Student: Which surface of the target, a Paenibacillus phage protein, does this nanobody cover? These are the sequences.

Target: MPLIYHFDPEQVRIRETVNEEDVEFELTFLQNESLFSNMREVQKKFEDNDVYTDVLFYLNQDQERQYRIIVRKDFYDDFLLALMKYRIVNKLEWVD

Starting binder: QVQLQESGGGLEQAGDSLRLSCAASGLTDSRFDMGWFRQAPGKEREFVAYIQWNRGSTYYTNSVKGRFTISRDNAKNTVYLQMNSLKPEDTAVYYCARSNVVGEEFLESEINYWGQGTQVTVSS

Predicted structure:
């Protein structure tokens, strides 16, 4: 029963590339500097401890306001909850 | 290994209906997009329709909107393309496709798995 997220496509574009062991997220922030800065808080949540060593953040140097995040599948739901906490996404729901 | 098997192609007359099926095996993750491309003789392969597996959201190229319906059966790991009001312009080899990229586009360059193709021929 997967967890899915919803977001405002006028503020952020989200893509996933699903690999065998991880998911690579690509988040592009379009018109909301406050929302883009909130990704820094998401990054701190995962980098300021020893628990989330398998969630890696990269800022794309070739495209402004784009994050690339590599998330081990064990932490996929944790990452979605952090996106919700910092308002990057606006709804989470379980689907059957 | 993910494998895709199409079925249901054939010869139809304009105005008739046809349903294509694409059975998937070897699926290990439910996060994917799946759909159909088609290639008419002498033309480039073009997008027809796709469905986001988890969300159920569907998308269509303009020339088939209102005539074609994509759907899925989770229990059978199968995608369907119901093609109503067929036109001679729908004549093509139809390819089932699956992408591990989940987003708002279904780009040919991002397809990870292709079926073998099934011929649909529509006579006037």
């Amino acid at each position: 029963m997967p967890l899915i997220y919803h977001f405002d496509p006028e503020q952020v574009r989200i893509r996933e590339t699903v690999n065998e062991e991880d998911v690579e997220f690509e988040l592009t922030f379009l018109q909301n500097e406050s929302l883009f800065s909130n990704m820094r808080e998401v990054q701190k949540k995962f980098e300021d401890n020893d628990v989330y060593t398998d969630v890696l953040f990269y800022l794309n140097q070739d495209q402004e306001r784009q994050y690339r995040i590599i998330v081990r599948k064990d932490f996929y739901d944790d990452f979605l909850l952090a996106l919700m906490k910092y308002r990057i996404v606006n709804k989470l729901e379980w689907v059957d | 290994q993910v494998q895709l098997q199409e079925s249901g192609g054939g010869l139809e007359q304009a105005g008739d209906s046809l349903r294509l099926s694409c059975a998937a095996s070897g699926l290990t993750d439910s996060r994917f997009d799946m759909g159909w491309f088609r290639q008419a003789p002498g033309k480039e392969r073009e997008f027809v329709a796709y469905i986001q597996w988890n969300r159920g959201s569907t998308y269509y190229t303009n020339s088939v909107k209102g005539r074609f319906t994509i759907s899925r059966d989770n229990a059978k790991n199968t995608v369907y393309l119901q093609m109503n009001s067929l036109k001679p312009e729908d004549t093509a080899v139809y390819y089932c496709a699956r992408s591990n990229v989940v987003g708002e586009e279904f780009l040919e360059s991002e397809i990870n798995y292709w079926g073998q193709g099934t011929q649909v021929t529509v006579s006037s």

Tutor: It covers strands near the target's N-terminus, neighbouring loops and a bit of helix. The binder's CDR1 and CDR2 loops sit around the target's Pro2, Ile4 and Tyr76, while CDR3 follows the strand from Arg15 to Val18. Numbering is sequential along each chain, not an antibody scheme. All structures and binding outcomes here are computed, not measured.

Student: In the binder, would serine 30 to isoleucine with asparagine 54 to leucine be a predicted gain or loss?

Tutor: A gain, and the pair becomes the running best. In CDR1, Ile30 rests against the target's Pro2, which serine only grazed. In CDR2, Leu54 extends asparagine's contact with Pro2 to the target's Ile4 and Val95. The binder's Arg31 also gains a hydrogen bond to the target's Tyr76. Covering this nonpolar patch probably helps, though neither edit can be credited alone.

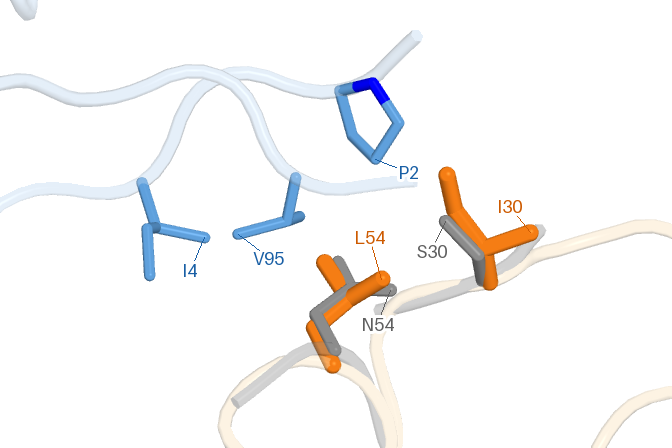
Serine 30 to isoleucine and asparagine 54 to leucine near the target's Pro2, Ile4 and Val95, with old side chains gray, new ones orange and target residues blue. In every panel, a dashed line is a polar contact in that particular model; the text counts only contacts that most of the models share.

Student: Is leucine 54 to serine with valine 102 to leucine predicted to bind less well than the running best?

Tutor: Yes, it is predicted to be much weaker, with no reliable placement of the binder. Serine probably gives up Leu54's nonpolar cover. In CDR3, leucine might disturb the backbone hydrogen bond Val102 made with the target's Glu16. Either could be responsible.

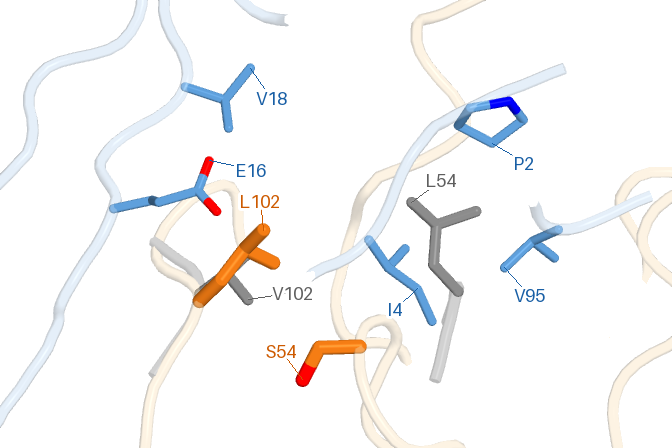
Leucine 54 to serine and valine 102 to leucine, with the target's Pro2, Ile4, Glu16 and Val95.

Student: Suppose someone swaps in leucine 54 to tyrosine and glutamate 104 to leucine. Is that a predicted upgrade?

Tutor: No, a large downgrade, and the complex is uncertain. Tyrosine may be too bulky for Leu54's spot. CDR3's Glu104 only brushed the target's Pro9 and Arg13, but removing a negative charge near arginine could also matter.

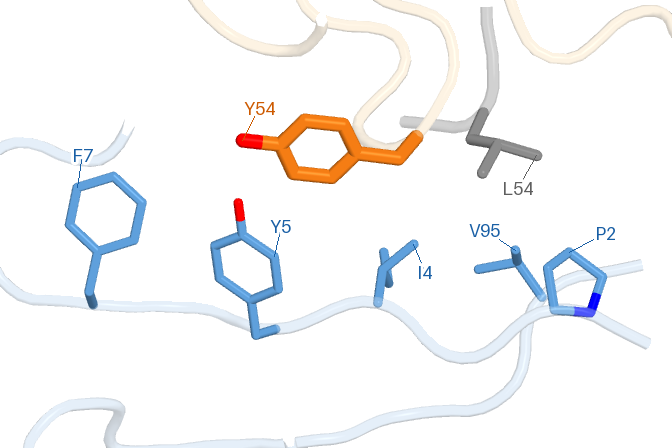
Leucine 54 to tyrosine, laid onto the earlier pose, near the target's Pro2, Ile4 and Val95.

Student: Is arginine 31 to glycine a modelled gain or loss?

Tutor: A large loss. This CDR1 arginine lay against the target's Tyr76 and hydrogen-bonded to both it and the Leu3 backbone. Glycine, lacking a side chain, merely skims the target's Val18, and the binder's Arg55 loses contact with the target's Ile4. Arg31 looks like an anchor.

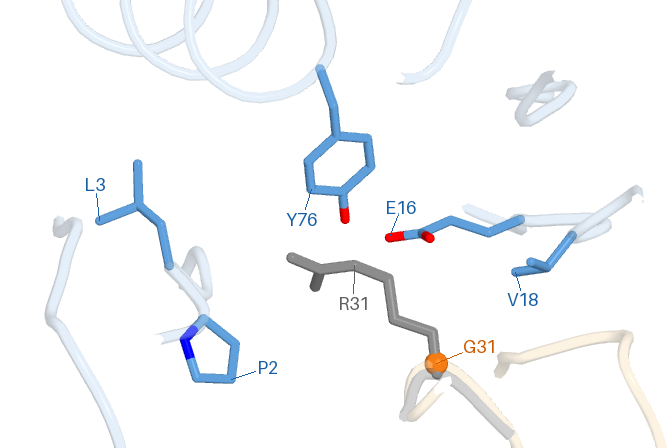
Arginine 31 to glycine, with the target's Leu3, Val18 and Tyr76.

Student: Should we expect valine 102 to asparagine with glycine 103 to isoleucine to bind less well?

Tutor: Yes, far less well in the prediction. Asn102 keeps the backbone bond and touches the target's Glu16. Ile103 meets the target's Phe7, where glycine only grazed Ile14. But the binder shifts, and its Arg31 loses the hydrogen bond to the target's Tyr76. Making room for isoleucine may be what displaces it.

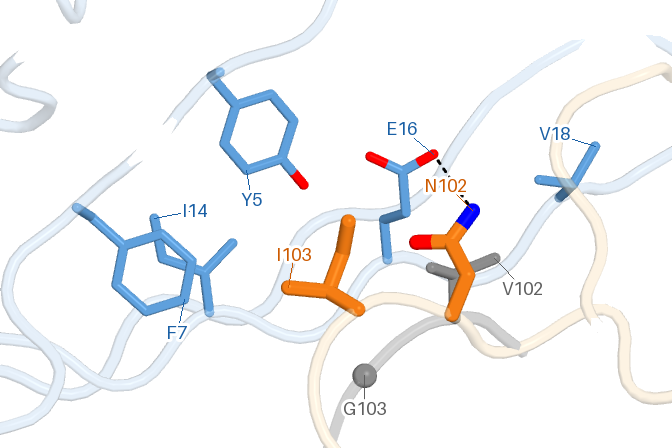
Valine 102 to asparagine and glycine 103 to isoleucine, with the target's Phe7, Ile14 and Glu16.

Student: Say we make aspartate 29 to tryptophan and arginine 31 to isoleucine. A predicted upgrade?

Tutor: No, a steep downgrade, with no trustworthy binding position. CDR1's Asp29 touched the target's Val18 and formed a salt bridge with its Lys73. Tryptophan cannot supply that charge, nor can isoleucine make Arg31's side-chain hydrogen bonds, so both may cost something.

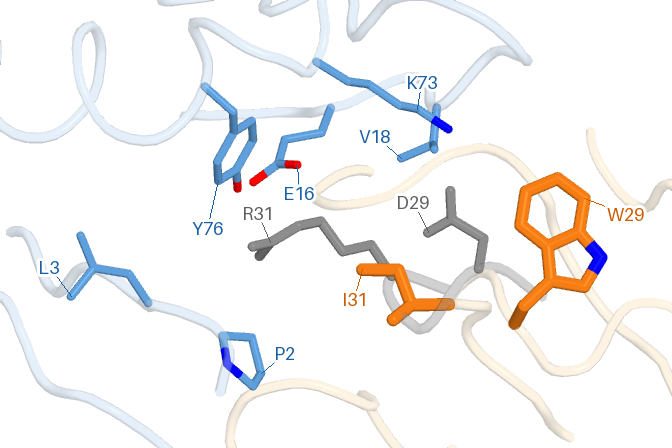
Aspartate 29 to tryptophan and arginine 31 to isoleucine, laid onto the earlier pose, with the target's Leu3, Lys73 and Tyr76.

Student: Would arginine 55 to alanine with glutamate 110 to aspartate be a computed gain or loss?

Tutor: A loss. CDR2's Arg55 lay along the target's Ile4 and hydrogen-bonded to its Tyr5 backbone, whereas alanine hardly reaches Ile4. In CDR3, Asp110 retains glutamate's salt bridge with the target's Arg15, making alanine the likelier cause. New contacts from the binder's Asn100 and Glu104 to the target's Val18 and Phe7 don't compensate.

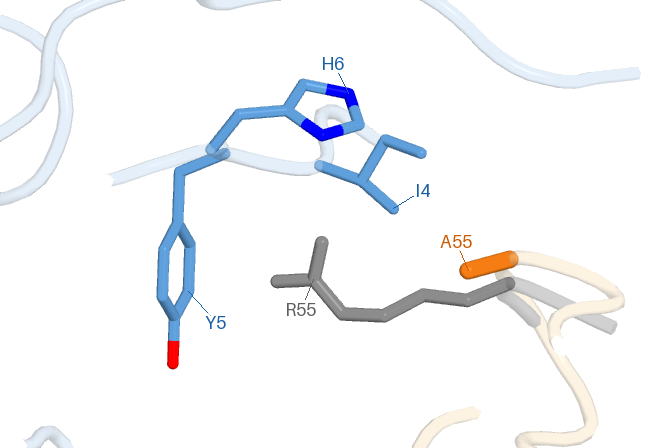
Arginine 55 to alanine beside the target's Ile4, Tyr5 and His6.

Student: Is weaker binding predicted for arginine 55 to valine with valine 102 to serine?

Tutor: Yes, it is expected to be much weaker, and the model cannot place the binder convincingly. Valine cannot replace Arg55's hydrogen bond, and serine favors a strand shape less than Val102 does. Their effects can't be separated.

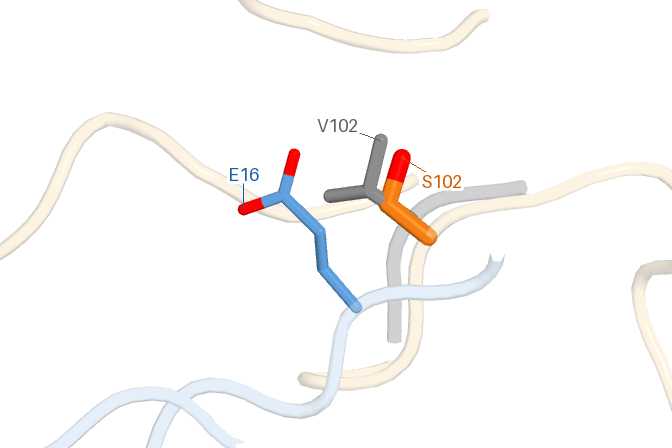
Valine 102 to serine beside the target's Glu16.

Student: Suppose the only edit is valine 102 to tyrosine. Is an upgrade predicted?

Tutor: No, a large downgrade, leaving no dependable complex. Valine's bond to the target's Glu16 uses the backbone, yet the side chain evidently matters. Perhaps a big ring cannot fit where the two chains approach so closely.

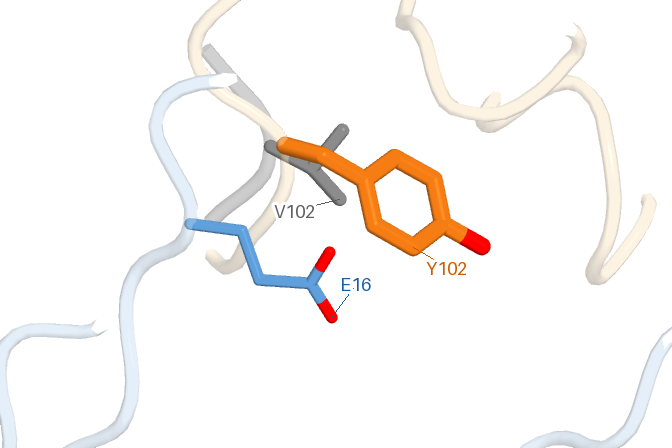
Valine 102 to tyrosine beside the target's Glu16.

Student: And valine 102 to isoleucine, a predicted gain or loss?

Tutor: A gain, so Ile102 joins the running best. It preserves the backbone bond and adds close contact with the target's Glu16. Like valine, isoleucine branches at its first side-chain carbon, which suits strands, and its extra carbon plausibly fills a little space.

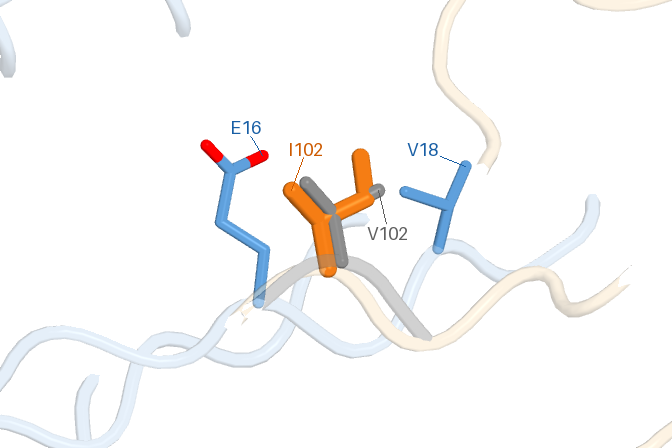
Valine 102 to isoleucine, with the target's Glu16 and Val18.

Student: Is isoleucine 30 to arginine with valine 101 to proline expected to bind less well?

Tutor: Yes, far less well as modelled, with no settled position. Arginine puts charge where Ile30 met the target's nonpolar Pro2. Proline replaces CDR3's Val101, which leaned on the target's Thr17, and might distort the backbone between the bonds made by the binder's Asn100 and Ile102.

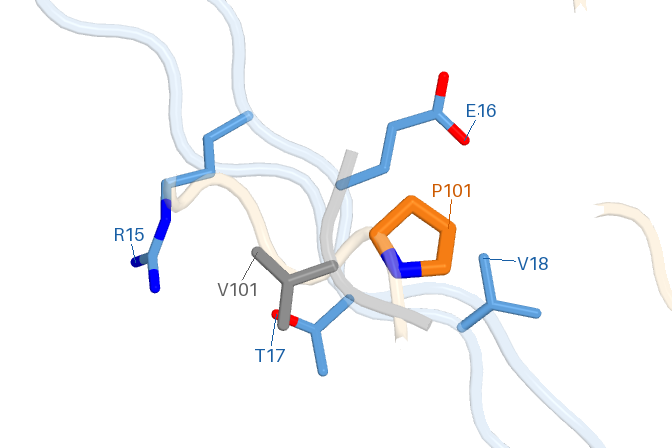
Valine 101 to proline, laid onto the earlier pose, along the target's Arg15 to Val18.

Student: Imagine valine 101 to isoleucine plus isoleucine 102 to glutamate. Would the model call that an upgrade?

Tutor: No, a major downgrade, and the arrangement is unreliable. Glu102 would bring negative charge to where isoleucine touched the target's Glu16, so repulsion is plausible. Ile101 might also crowd the target's Thr17.

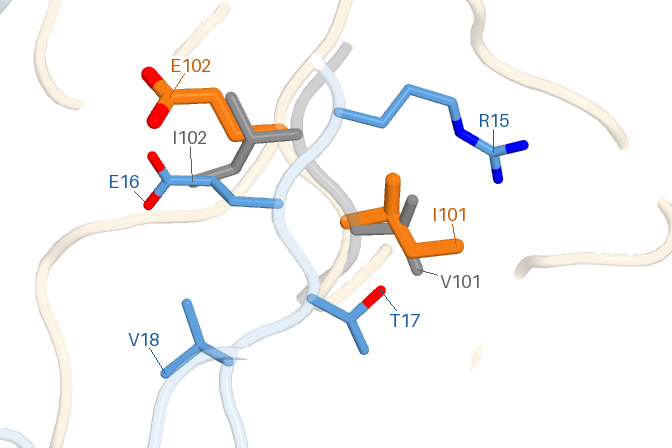
Valine 101 to isoleucine and isoleucine 102 to glutamate, along the target's Arg15 to Val18.

Student: Would valine 101 to glutamate be a modelled gain or loss?

Tutor: A large loss. Glutamate keeps valine's contact with the target's Thr17, adds a hydrogen bond to it and forms a salt bridge with the target's Arg15. Those contacts don't explain the result, though stripping water from a charge can cost more than new bonds repay.

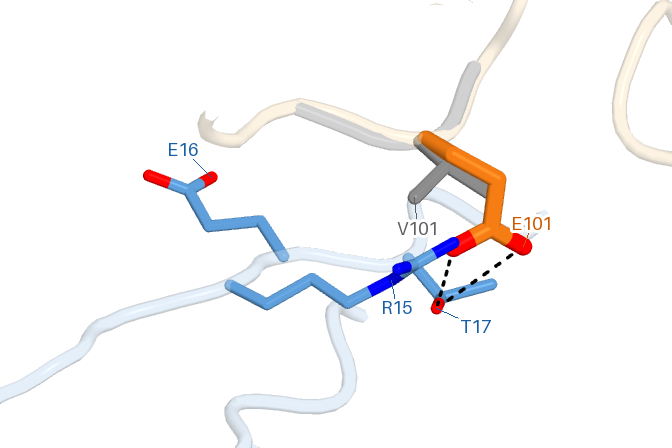
Valine 101 to glutamate, with the target's Arg15, Glu16 and Thr17.

Student: Is arginine 31 to lysine with asparagine 100 to serine predicted to bind less well?

Tutor: Yes, much weaker binding is predicted, with no credible placement. Lysine keeps the charge but lacks arginine's broad, flat tip, so it may not bridge the target's Leu3 and Tyr76. CDR3's Asn100 lay against the target's Val18 and bonded to it backbone to backbone, and serine could weaken that too.

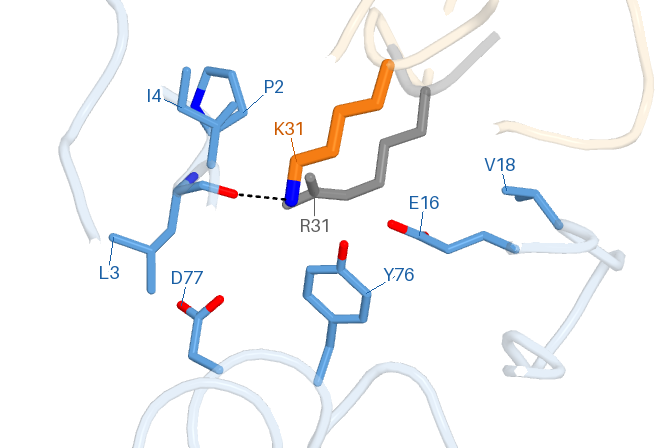
Arginine 31 to lysine, with the target's Leu3, Tyr76 and Asp77.

Student: Suppose someone makes glutamate 110 to aspartate by itself. A predicted upgrade?

Tutor: No, more of a wash, so Glu110 stays. The shorter acid still pairs with the target's Arg15, and the binder's Asn100 gains a hydrogen bond to the target's Val18 backbone. This supports blaming Ala55 for the earlier paired loss.

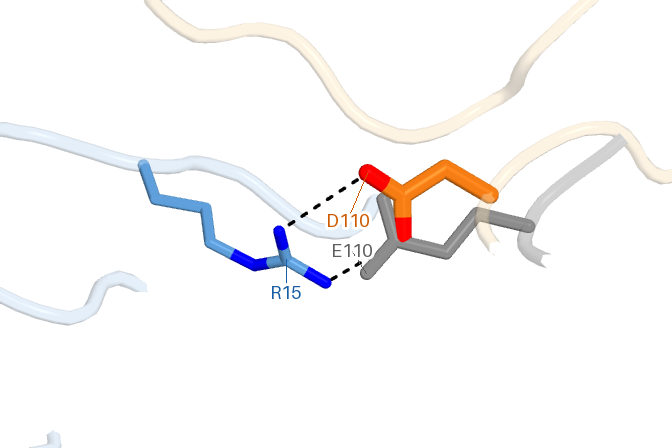
Glutamate 110 to aspartate beside the target's Arg15.

Student: Is arginine 55 to leucine a predicted gain or loss?

Tutor: A large loss. Leucine still contacts the target's Ile4 but forfeits the hydrogen bond to the Tyr5 backbone. Nonpolar contact alone seems insufficient here.

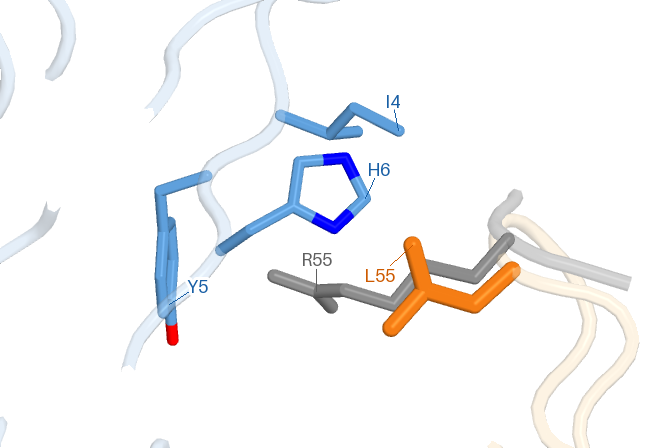
Arginine 55 to leucine, with the target's Ile4, Tyr5 and His6.

Student: Would one expect glycine 103 to alanine to bind less well?

Tutor: No, better binding is expected, and Ala103 enters the running best. Glycine only skimmed the target's Ile14, while alanine nestles against its Arg15. The binder's Glu105 gains a salt bridge with that arginine, and its Glu104 trades a salt bridge to the target's Arg13 for contact with Phe7. A methyl group may steady the loop without the crowding suspected for isoleucine.

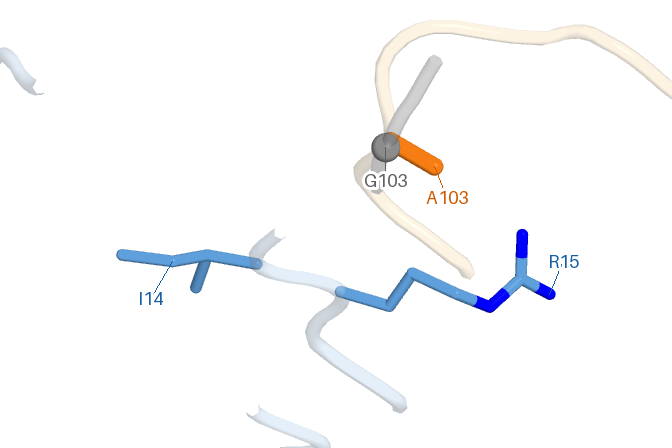
Glycine 103 to alanine, with the target's Ile14 and Arg15.

Student: Say we swap in isoleucine 102 to asparagine. Is that a computed upgrade?

Tutor: No, a downgrade. Asparagine keeps the backbone bond and contact with the target's Glu16, and even adds a hydrogen bond to it. The contacts offer no explanation, but asparagine's weaker preference for strands might.

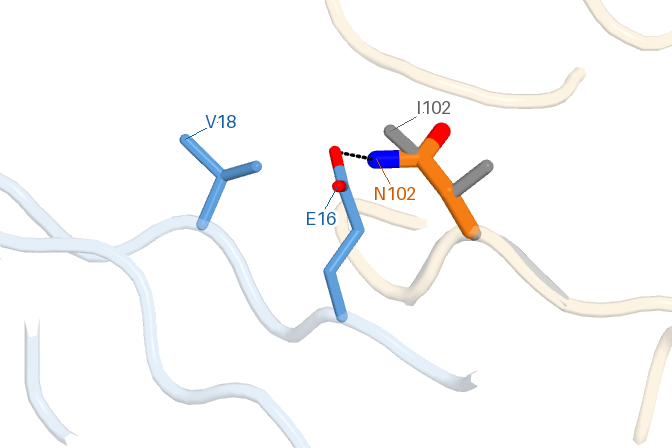
Isoleucine 102 to asparagine, with the target's Glu16 and Val18.

Student: Would glutamine 52 to asparagine with glutamate 110 to aspartate be a predicted gain or loss?

Tutor: A large loss. Neither residue at CDR2's position 52 steadily touches the target, and Asp110 keeps the bridge to the target's Arg15. Yet the binder's Trp53 moves onto the target's Pro2 and Ile4, and Leu54 leaves Pro2 and Val95 for Tyr5. The binder's Arg31 also loses its bond to the target's Leu3. Since Asp110 alone made little difference earlier, Gln52 probably supports the loop's shape.

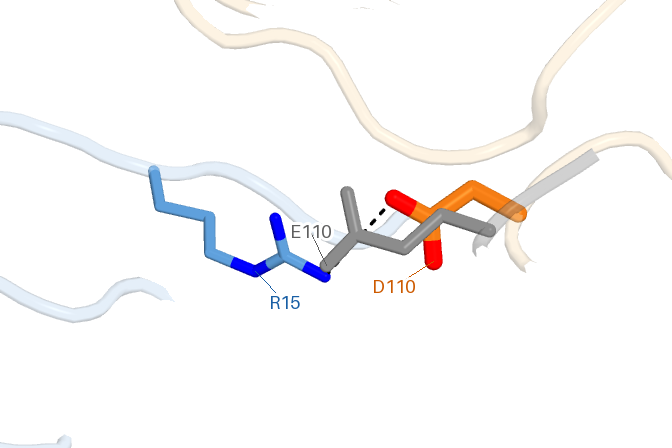
Glutamate 110 to aspartate next to the target's Arg15.

Student: Which design is best overall?

Tutor: The one carrying Ile30, Leu54, Ile102 and Ala103. It is predicted to bind far better than the start, with a confidently modelled interface.

Final binder: QVQLQESGGGLEQAGDSLRLSCAASGLTDIRFDMGWFRQAPGKEREFVAYIQWLRGSTYYTNSVKGRFTISRDNAKNTVYLQMNSLKPEDTAVYYCARSNVIAEEFLESEINYWGQGTQVTVSS

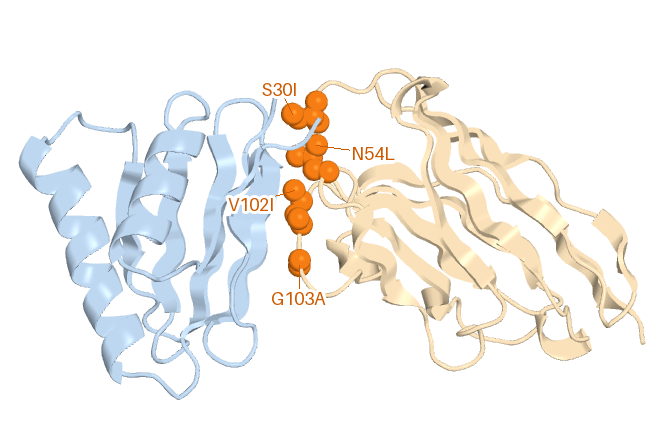
The whole final complex, with the target pale blue, the binder pale orange and side chains that differ from the start as orange spheres.

Student: So what does this target want from a binder?

Tutor: The predictions favor medium-sized nonpolar side chains, the binder's Ile30 and Leu54, over the target's Pro2, Ile4 and Val95. They favor arginines at binder positions 31 and 55, reaching the target's Leu3 and Tyr5 backbones and lying against its Tyr76 and Ile4.

In CDR3, they favor backbone bonds from Asn100 and Ile102 to the target's Val18 and Glu16, with valine kept at 101, a compact branched side chain at 102 and alanine at 103. The favored design also pairs acids with the target's positive charges: Asp29 with Lys73, and Glu105 and Glu110 with Arg15, where aspartate at 110 seems to serve about equally.

They argue against replacing either arginine, putting tyrosine or asparagine at 102 or glutamate at 101, and probably against shortening Gln52. An extra hydrogen bond or salt bridge does not by itself improve predicted binding.